Changes to a minibinder against Bradyrhizobium neutral endopeptidase

The target was neutral endopeptidase from Bradyrhizobium, possibly a single domain of it.

Target sequence: MSDPVSTIFEKASVKQGTEMTEAILSIDAFIEGNNQRAPLQIIVFAPERTDQSEYACLVRAPSLLGPDKLIYGIDQEQAKSLAIGFVKRLLKDKRLVDGSGKALKF

Starting binder sequence: MSEEEFRKELKDRMTEIFFEYFKYGGNNREIIRKYIKKFKKVKTKEEQKKLLEELEKEVKKNQ

In silico complex, binder last:
């Protein structure tokens, strides 16, 4: 019953949500470089309308950003696009791997 | 160019305009609020491109 694969922190994945839930992108992986592996967790939450008509996406990436970051758009699609685009640019020059060292695409 | 290609180009450009701003702690709420009405009123691709150039200048000025 005990299984190293069931250990959440060693297992890496990339998931894009399509539901009305809070997360629209979830990355649980490692950044590999300089003969090291650093854990990486990123969550982008679904856009929510503000009290002023903008839409906001929360980006959580503690190891890369520290505090959570709010990214705003004029509608849901723009807020989502900017948030996901920001994450893609943050990861552009990084090698993502799972717990076994297998490359992950994003 | 097609409407889909143009929309993708705008999205990519928006990402590029804001990347450094966000990376260094920028909050784009006020900038978006200022431009929300302007973008809704423009209709041609040329107008949208000009408005995007204005936005880029403002983002860089606020860095």
């Amino acid at each position: 019953m005990s299984d190293p694969v069931s250990t959440i922190f060693e297992k890496a994945s990339v998931k894009q949500g399509t539901e009305m839930t809070e997360a629209i992108l979830s990355i649980d992986a490692f950044i590999e470089g300089n003969n090291q592996r650093a854990p990486l967790q990123i969550i982008v939450f679904a856009p929510e309308r503000t009290d002023q008509s903008e839409y906001a996406c929360l980006v959580r990436a503690p190891s890369l950003l520290g505090p959570d970051k709010l990214i705003y758009g004029i509608d849901q699609e723009q807020a989502k696009s900017l948030a996901i685009g920001f994450v893609k640019r943050l990861l552009k020059d990084k090698r993502l791997v799972d717990g076994s060292g297998k490359a992950l695409k994003f | 160019m097609s409407e889909e290609e143009f929309r993708k180009e705008l999205k990519d450009r928006m990402t590029e305009i804001f990347f450094e701003y966000f990376k260094y702690g920028g909050n784009n709420r006020e900038i978006i609020r200022k431009y929300i009405k302007k973008f809704k009123k423009v209709k041609t691709k040329e107008e949208q491109k000009k408005l995007l150039e204005e936005l880029e200048k403002e983002v860089k000025k606020n860095q």

All structures and outcomes described here are computer predictions of binding, and none was measured.

The first step was Lys23Ala, in the binder's first helix, where the lysine only grazed the target's Phe86. The change was computed to be favorable, and this became the best design so far. Ala23 made only a glancing contact with the target's Arg89, but the helix's other contacts shifted. Binder Lys11 left the target's Ser81, packed against its Ile74 and Asp75, and formed a salt bridge with Asp75, while binder Met14 lost the target's Gln78 and Leu82. Removing a long, positive side chain near Arg89 may have let the helix settle differently.

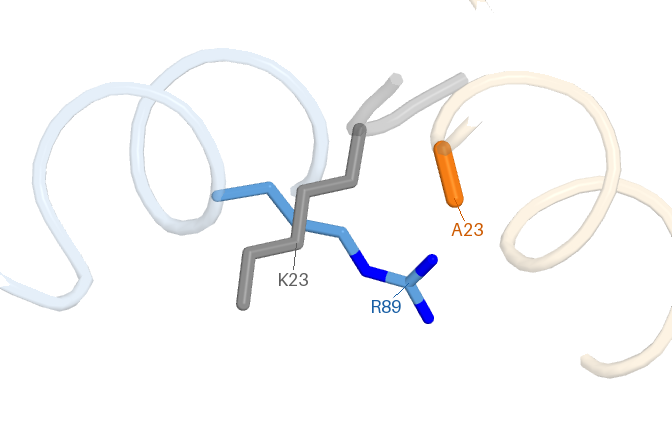
Lys23Ala beside target Arg89, with the old binder laid onto the new pose, the old side chain in gray, the new one in orange and the target's residues in blue. These views use one predicted model apiece and draw its polar contacts as dashes; the description keeps to bonds found in a majority of the models.

The second step tried Ile32Pro in the binder's second helix. The isoleucine lay against the target's Glu54, Tyr72, Gly73 and Ile74. Predicted affinity was far lower, and the change was dropped. Pro32 reached only Tyr72, and although binder Lys11 gained a backbone hydrogen bond with the target's Gln78, it lost its packing on Ile74 and Asp75. Binder Phe22 also came away from the target's Phe86. Proline lacks the amide hydrogen that a helix needs, so it probably strained the backbone while leaving this patch poorly covered.

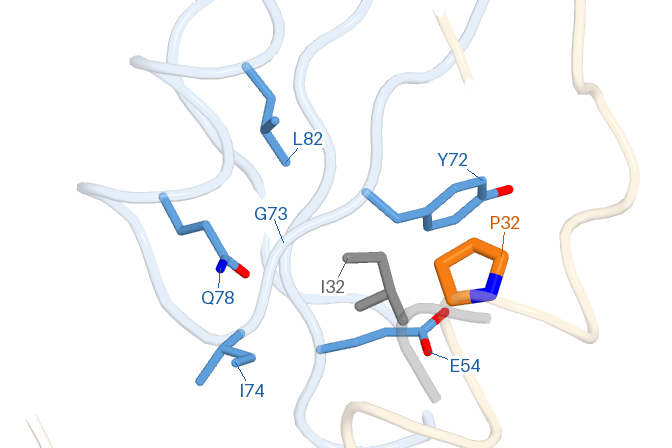
Ile32Pro with target Glu54, Tyr72, Gly73 and Ile74.

The third step combined Phe22Ile and Ile32Val. In the first helix, Phe22 rested on the target's hydrophobic Ile71, Leu82 and Phe86, while Ile32 covered the target's Glu54 and Tyr72 to Ile74. The modelled interface improved, and both changes were carried forward. Each smaller residue kept its predecessor's partners. In addition, binder Phe18 now reached the target's Ile74, and binder Ile36 its Ser53. Trimming bulk while staying hydrophobic may have let both helices sit closer, though neither change was tried alone and the credit cannot be divided.

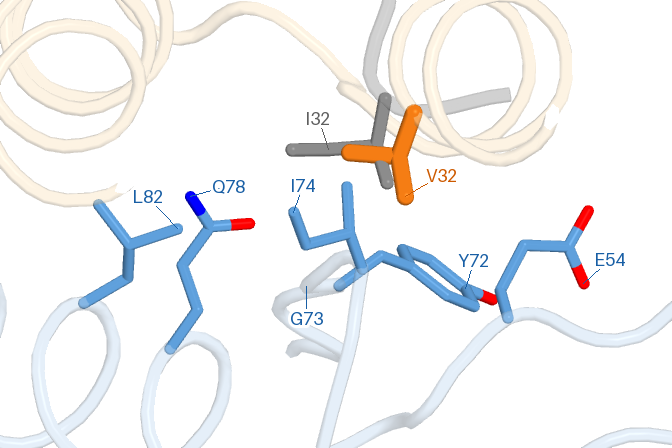
Ile32Val with target Glu54, Tyr72, Gly73 and Ile74.

In the fourth step the change was Arg33Gln, in the second helix. The arginine packed against the target's Gln52 and Glu54 and formed a salt bridge with the latter. The variant scored about level with the best design so far and was not kept. Gln33 still lay against Glu54 and now hydrogen bonded to it, while binder Phe18 and Phe39 lost the target's Ile74. A neutral hydrogen bond donor seemed an adequate substitute for the charge here.

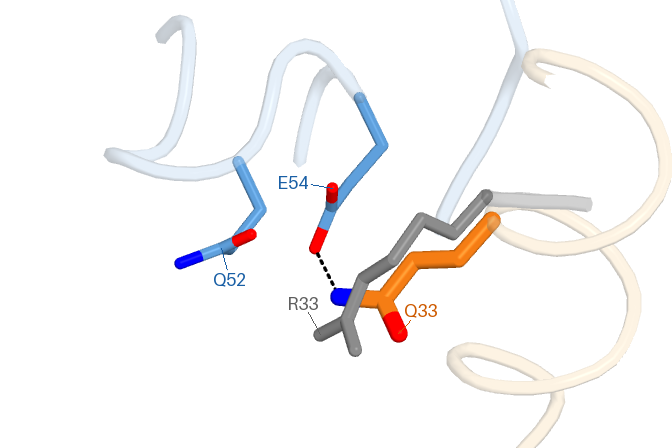
Arg33Gln with target Gln52 and Glu54.

The fifth step paired Met14Tyr with Arg33Gln. Met14, in the first helix, touched the target's Ile74, and Arg33 again started from its contacts with the target's Gln52 and Glu54. This pair was computed to be strongly unfavorable and was discarded. Tyr14 still touched Ile74, Gln33 hydrogen bonded to Glu54 as before, and binder Phe18 lost Ile74. Since Arg33Gln alone had made little difference, the tyrosine was the likely cause, by itself or in combination. A rigid ring may have fitted poorly where methionine could bend, but the contacts did not account for so large a drop.

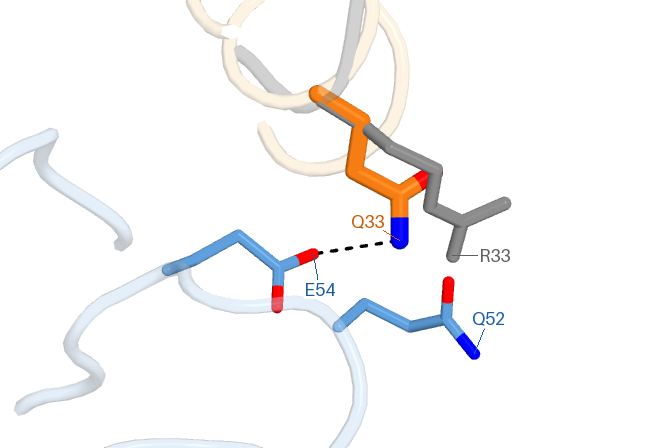
Arg33Gln with target Gln52 and Glu54, the old binder laid onto the new pose.

The sixth step was Phe19Lys, at a first-helix position where the ring lay on the target's Leu82 and Gly85. Predicted affinity was essentially unchanged, and the phenylalanine stayed. Lys19 kept the contact with Leu82 but not with Gly85. Binder Ala23 now packed on the target's Arg89, and binder Phe18 lost the target's Ile74. The hydrocarbon stem of lysine could apparently supply enough packing in place of a ring.

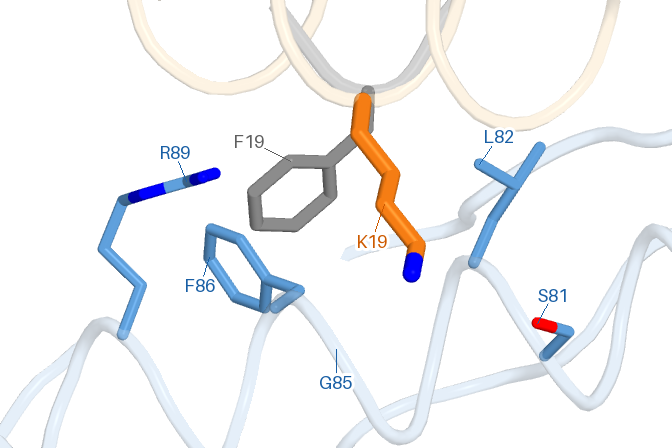
Phe19Lys with target Ser81, Leu82, Gly85, Phe86 and Arg89.

The seventh step made Lys11Val and Ala23Glu together, both in the first helix. Lys11 packed on the target's Ile74 and Asp75 and formed salt bridges with its Asp75 and Glu77, whereas Ala23 only brushed its Arg89. The modelled interface deteriorated sharply, and neither change was kept. Glu23 formed a salt bridge with Arg89, but Val11 retained only Ile74, and binder Val32 lost the target's Glu54. Giving up the lysine's pairing with the acidic patch was a plausible cause, although a cost from the longer side chain at position 23 could not be excluded.

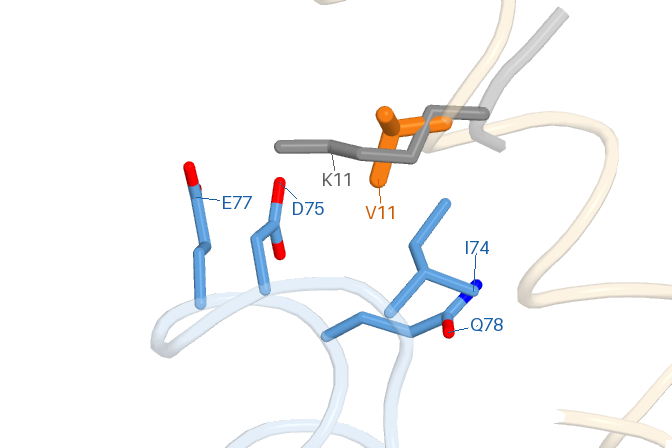
Lys11Val with target Ile74, Asp75, Glu77 and Gln78.

The eighth step brought in Lys8Arg and Ile36Lys. Lys8, in the first helix, had no stable contact with the target, and Ile36, in the second, packed against the target's Ser53, Glu54 and Ile74. The pair scored above the best design so far and took its place. Arg8 formed a salt bridge with the target's Glu77. Lys36 still packed on Ile74 and added hydrogen bonds to the backbones of Ser53 and Ile74, although binder Phe18 lost Ile74. Arginine's reach and broad charged tip suit an exposed glutamate, and lysine can pack with its stem while its amine binds backbone carbonyls. Either change, or both, could have produced the gain.

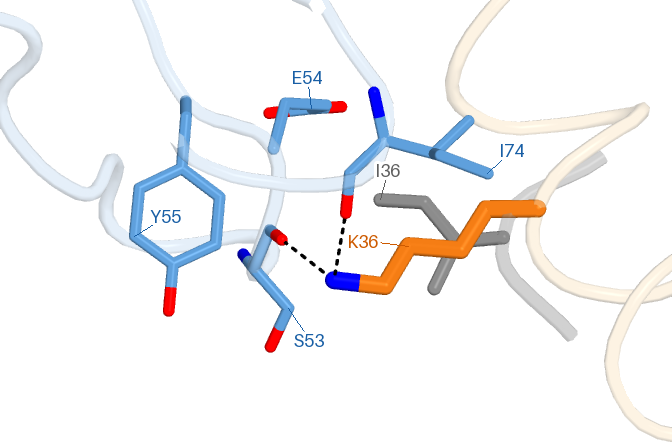
Ile36Lys with target Ser53, Glu54, Tyr55 and Ile74.

The ninth step tried Phe19Leu. By now the binder's Phe19 touched the target's Leu82, Gly85 and Arg89. The change was computed to be roughly neutral and was not adopted. Leu19 kept Gly85 and Arg89 but no longer reached Leu82, and binder Val32 lost the target's Glu54. As with lysine, the result suggested that the aromatic ring was dispensable.

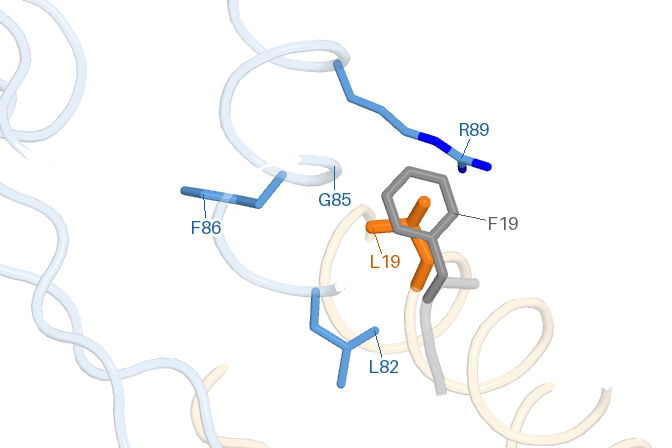
Phe19Leu with target Leu82, Gly85, Phe86 and Arg89.

The tenth step was Asn28Val, in the loop between the binder's first and second helices. The asparagine packed on the target's Tyr72 and hydrogen bonded to its backbone. Predicted affinity was lower, so Asn28 remained. Val28 hardly reached Tyr72, and the hydrogen bond was gone. Farther away, binder Arg8 lost its salt bridge with the target's Glu77, and binder Lys11 its packing on the target's Ile74 and Asp75. A small polar residue probably fitted the edge of this target strand better than a branched, nonpolar one and helped to position the rest of the binder.

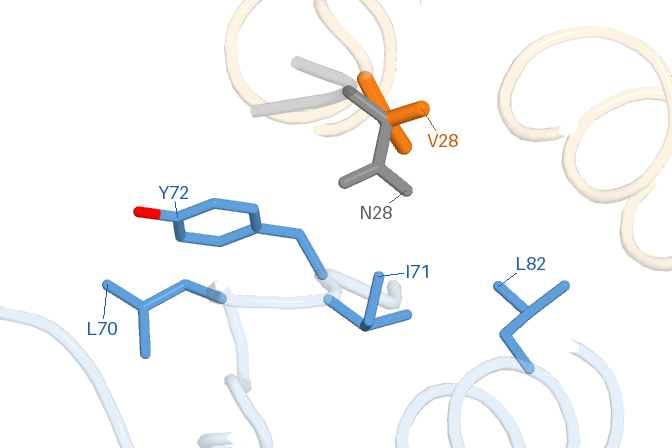
Asn28Val with target Leu70, Ile71, Tyr72 and Leu82.

The eleventh step made Gly25Tyr and Asn28Trp in the same loop. Gly25 had only a slight contact with the target's Lys69, and Asn28 held the target's Tyr72 as before. The variant scored below the best design so far and was set aside. Tyr25 found no lasting partner. Trp28 kept both the packing on Tyr72 and a hydrogen bond to its backbone, and binder Phe19 gained a backbone hydrogen bond with the target's Arg89, so the contacts did not explain the loss. Glycine and asparagine readily adopt backbone angles that are awkward for other residues, and replacing either might have strained the loop.

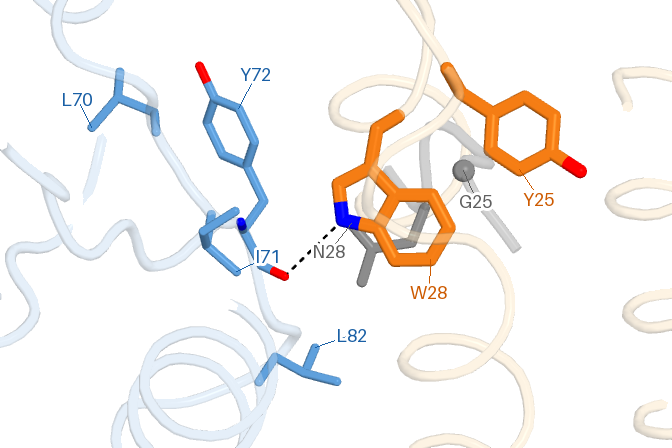
Asn28Trp and Gly25Tyr with target Leu70, Ile71, Tyr72 and Leu82.

The twelfth step, Lys49Glu, reversed a charge in the binder's third helix, where the lysine had no stable contact with the target. The modelled interface was about as good as before, and the change was not kept. Glu49 made no contact either, so the position was presumably too remote for its charge to matter.

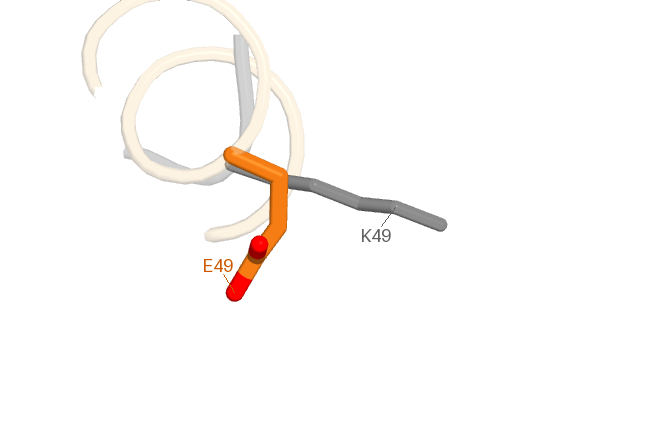
Lys49Glu, with no target residue close enough to be drawn.

The thirteenth step combined Met14Ser and Arg29Lys. Met14 touched the target's Ile74, while Arg29, in the second helix, packed on the target's Tyr72 and formed salt bridges with its Asp51 and Glu54. Predicted affinity stayed about the same, and both original residues were retained. Ser14 traded Ile74 for a hydrogen bond to the target's Gln78. Lys29 kept Tyr72 but lost the salt bridges, and binder Arg33 took over the pairing with Asp51. Binder Val32 and Phe39 lost the target's Glu54 and Ile74, respectively. The new polar contacts may have offset these losses, with one arginine covering for the other.

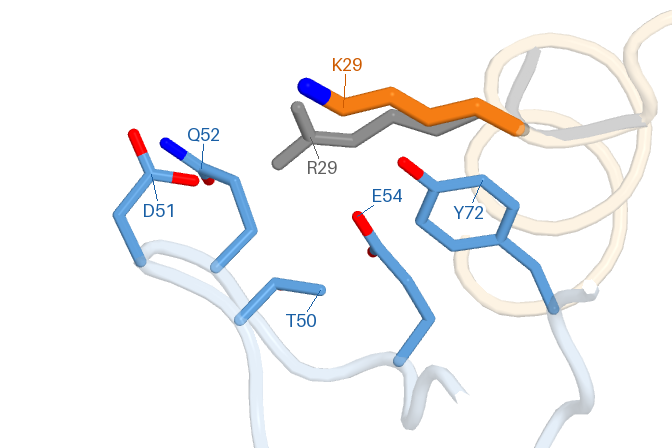
Arg29Lys with target Asp51, Gln52, Glu54 and Tyr72.

The fourteenth step was Glu30Lys, at a second-helix position with no persistent target contact. It scored much the same as the best design so far and was left out. Lys30 likewise found no partner. Added positive charge apparently did little when it did not reach the target's acidic side chains.

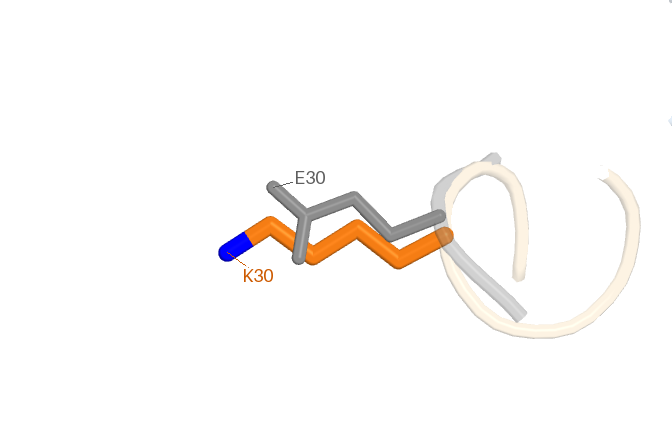
Glu30Lys, with no target residue near enough to be shown.

The fifteenth step tried Phe19His, replacing the ring that lay on the target's Leu82, Gly85 and Arg89. This was computed to be about neutral, and Phe19 was retained. His19 packed on Leu82, hydrogen bonded to the target's Ser81 and made a backbone hydrogen bond with Arg89, on which binder Ala23 now packed. Meanwhile binder Met14, Thr15 and Val32 lost the target's Ile74, Leu82 and Glu54, respectively. Polar gains seemed to balance lost packing at a position that had also tolerated lysine and leucine.

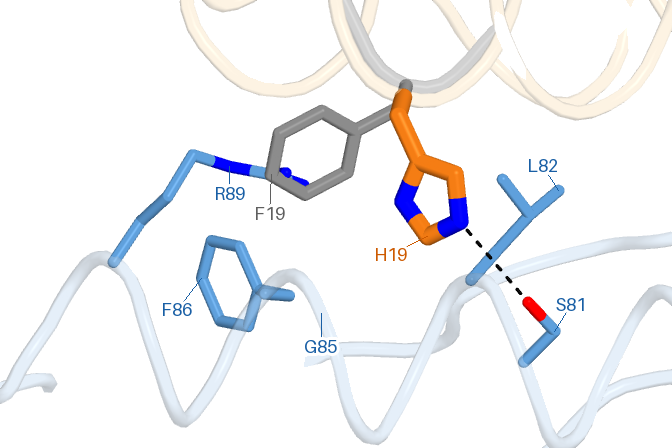
Phe19His with target Ser81, Leu82, Gly85, Phe86 and Arg89.

The sixteenth step paired Asn28Trp with Arg33Glu. Asn28 had its packing and hydrogen bond with the target's Tyr72, and Arg33 lay against the target's Gln52 and formed a salt bridge with its Glu54. Predicted affinity was much lower, and the pair was rejected. Trp28 packed on Tyr72, this time without the hydrogen bond, and Glu33 placed a negative charge close to Glu54. Repulsion would explain why glutamate could hurt where glutamine had been tolerated, but the tryptophan, also present in an earlier unfavorable pair, may have shared the blame.

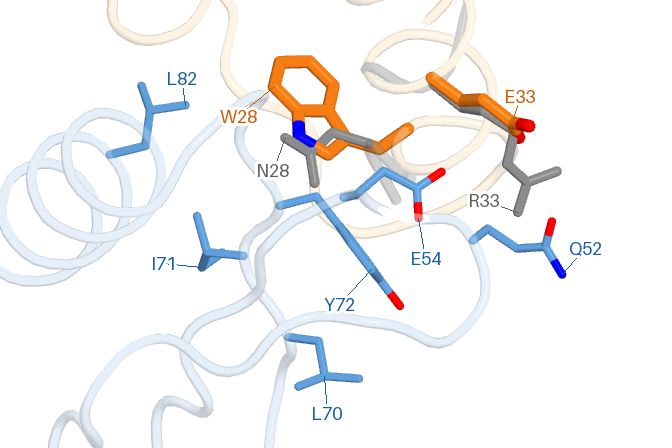
Asn28Trp and Arg33Glu with target Gln52, Glu54, Leu70, Ile71, Tyr72 and Leu82.

The best design overall came from the eighth step and carried Lys8Arg, Phe22Ile, Lys23Ala, Ile32Val and Ile36Lys. It scored far above the starting binder, and its interface was predicted with confidence.

Final binder sequence: MSEEEFRRELKDRMTEIFFEYIAYGGNNREIVRKYKKKFKKVKTKEEQKKLLEELEKEVKKNQ

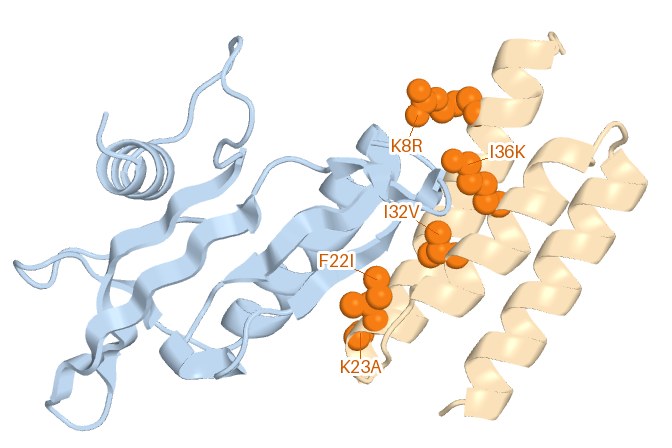
The whole final complex, with the target in pale blue, the binder in pale orange and the side chains that differ from the start as orange spheres.

For this target, the predictions favored a compact hydrophobic center flanked by positive and hydrogen-bonding side chains. At the center, binder Ile22 covered the target's Ile71, Leu82 and Phe86, and binder Val32 covered its Tyr72 to Ile74, with binder Thr15 and Phe18 resting on the target's Gln78 and Leu82. On one flank, binder Arg8 and Lys11 met the target's acidic Asp75 and Glu77 patch. On the other, binder Arg29 and Arg33 met its Asp51 and Glu54, and either arginine could be replaced by a suitable hydrogen bond donor while the other remained. The predictions also favored a long donor at binder position 36 for the backbones of the target's Ser53 and Ile74, asparagine at 28 against the target's Tyr72, and alanine at 23. Binder positions 19, 30 and 49 tolerated every substitution tried.

The predictions weighed against proline at binder position 32, valine at 28 and, probably, a bulky ring at 14. On the weaker evidence of paired changes, they also disfavored large aromatic residues in the loop, an acid at 33 facing the target's Glu54, and giving up binder Lys11, even with a new salt bridge to the target's Arg89 in return.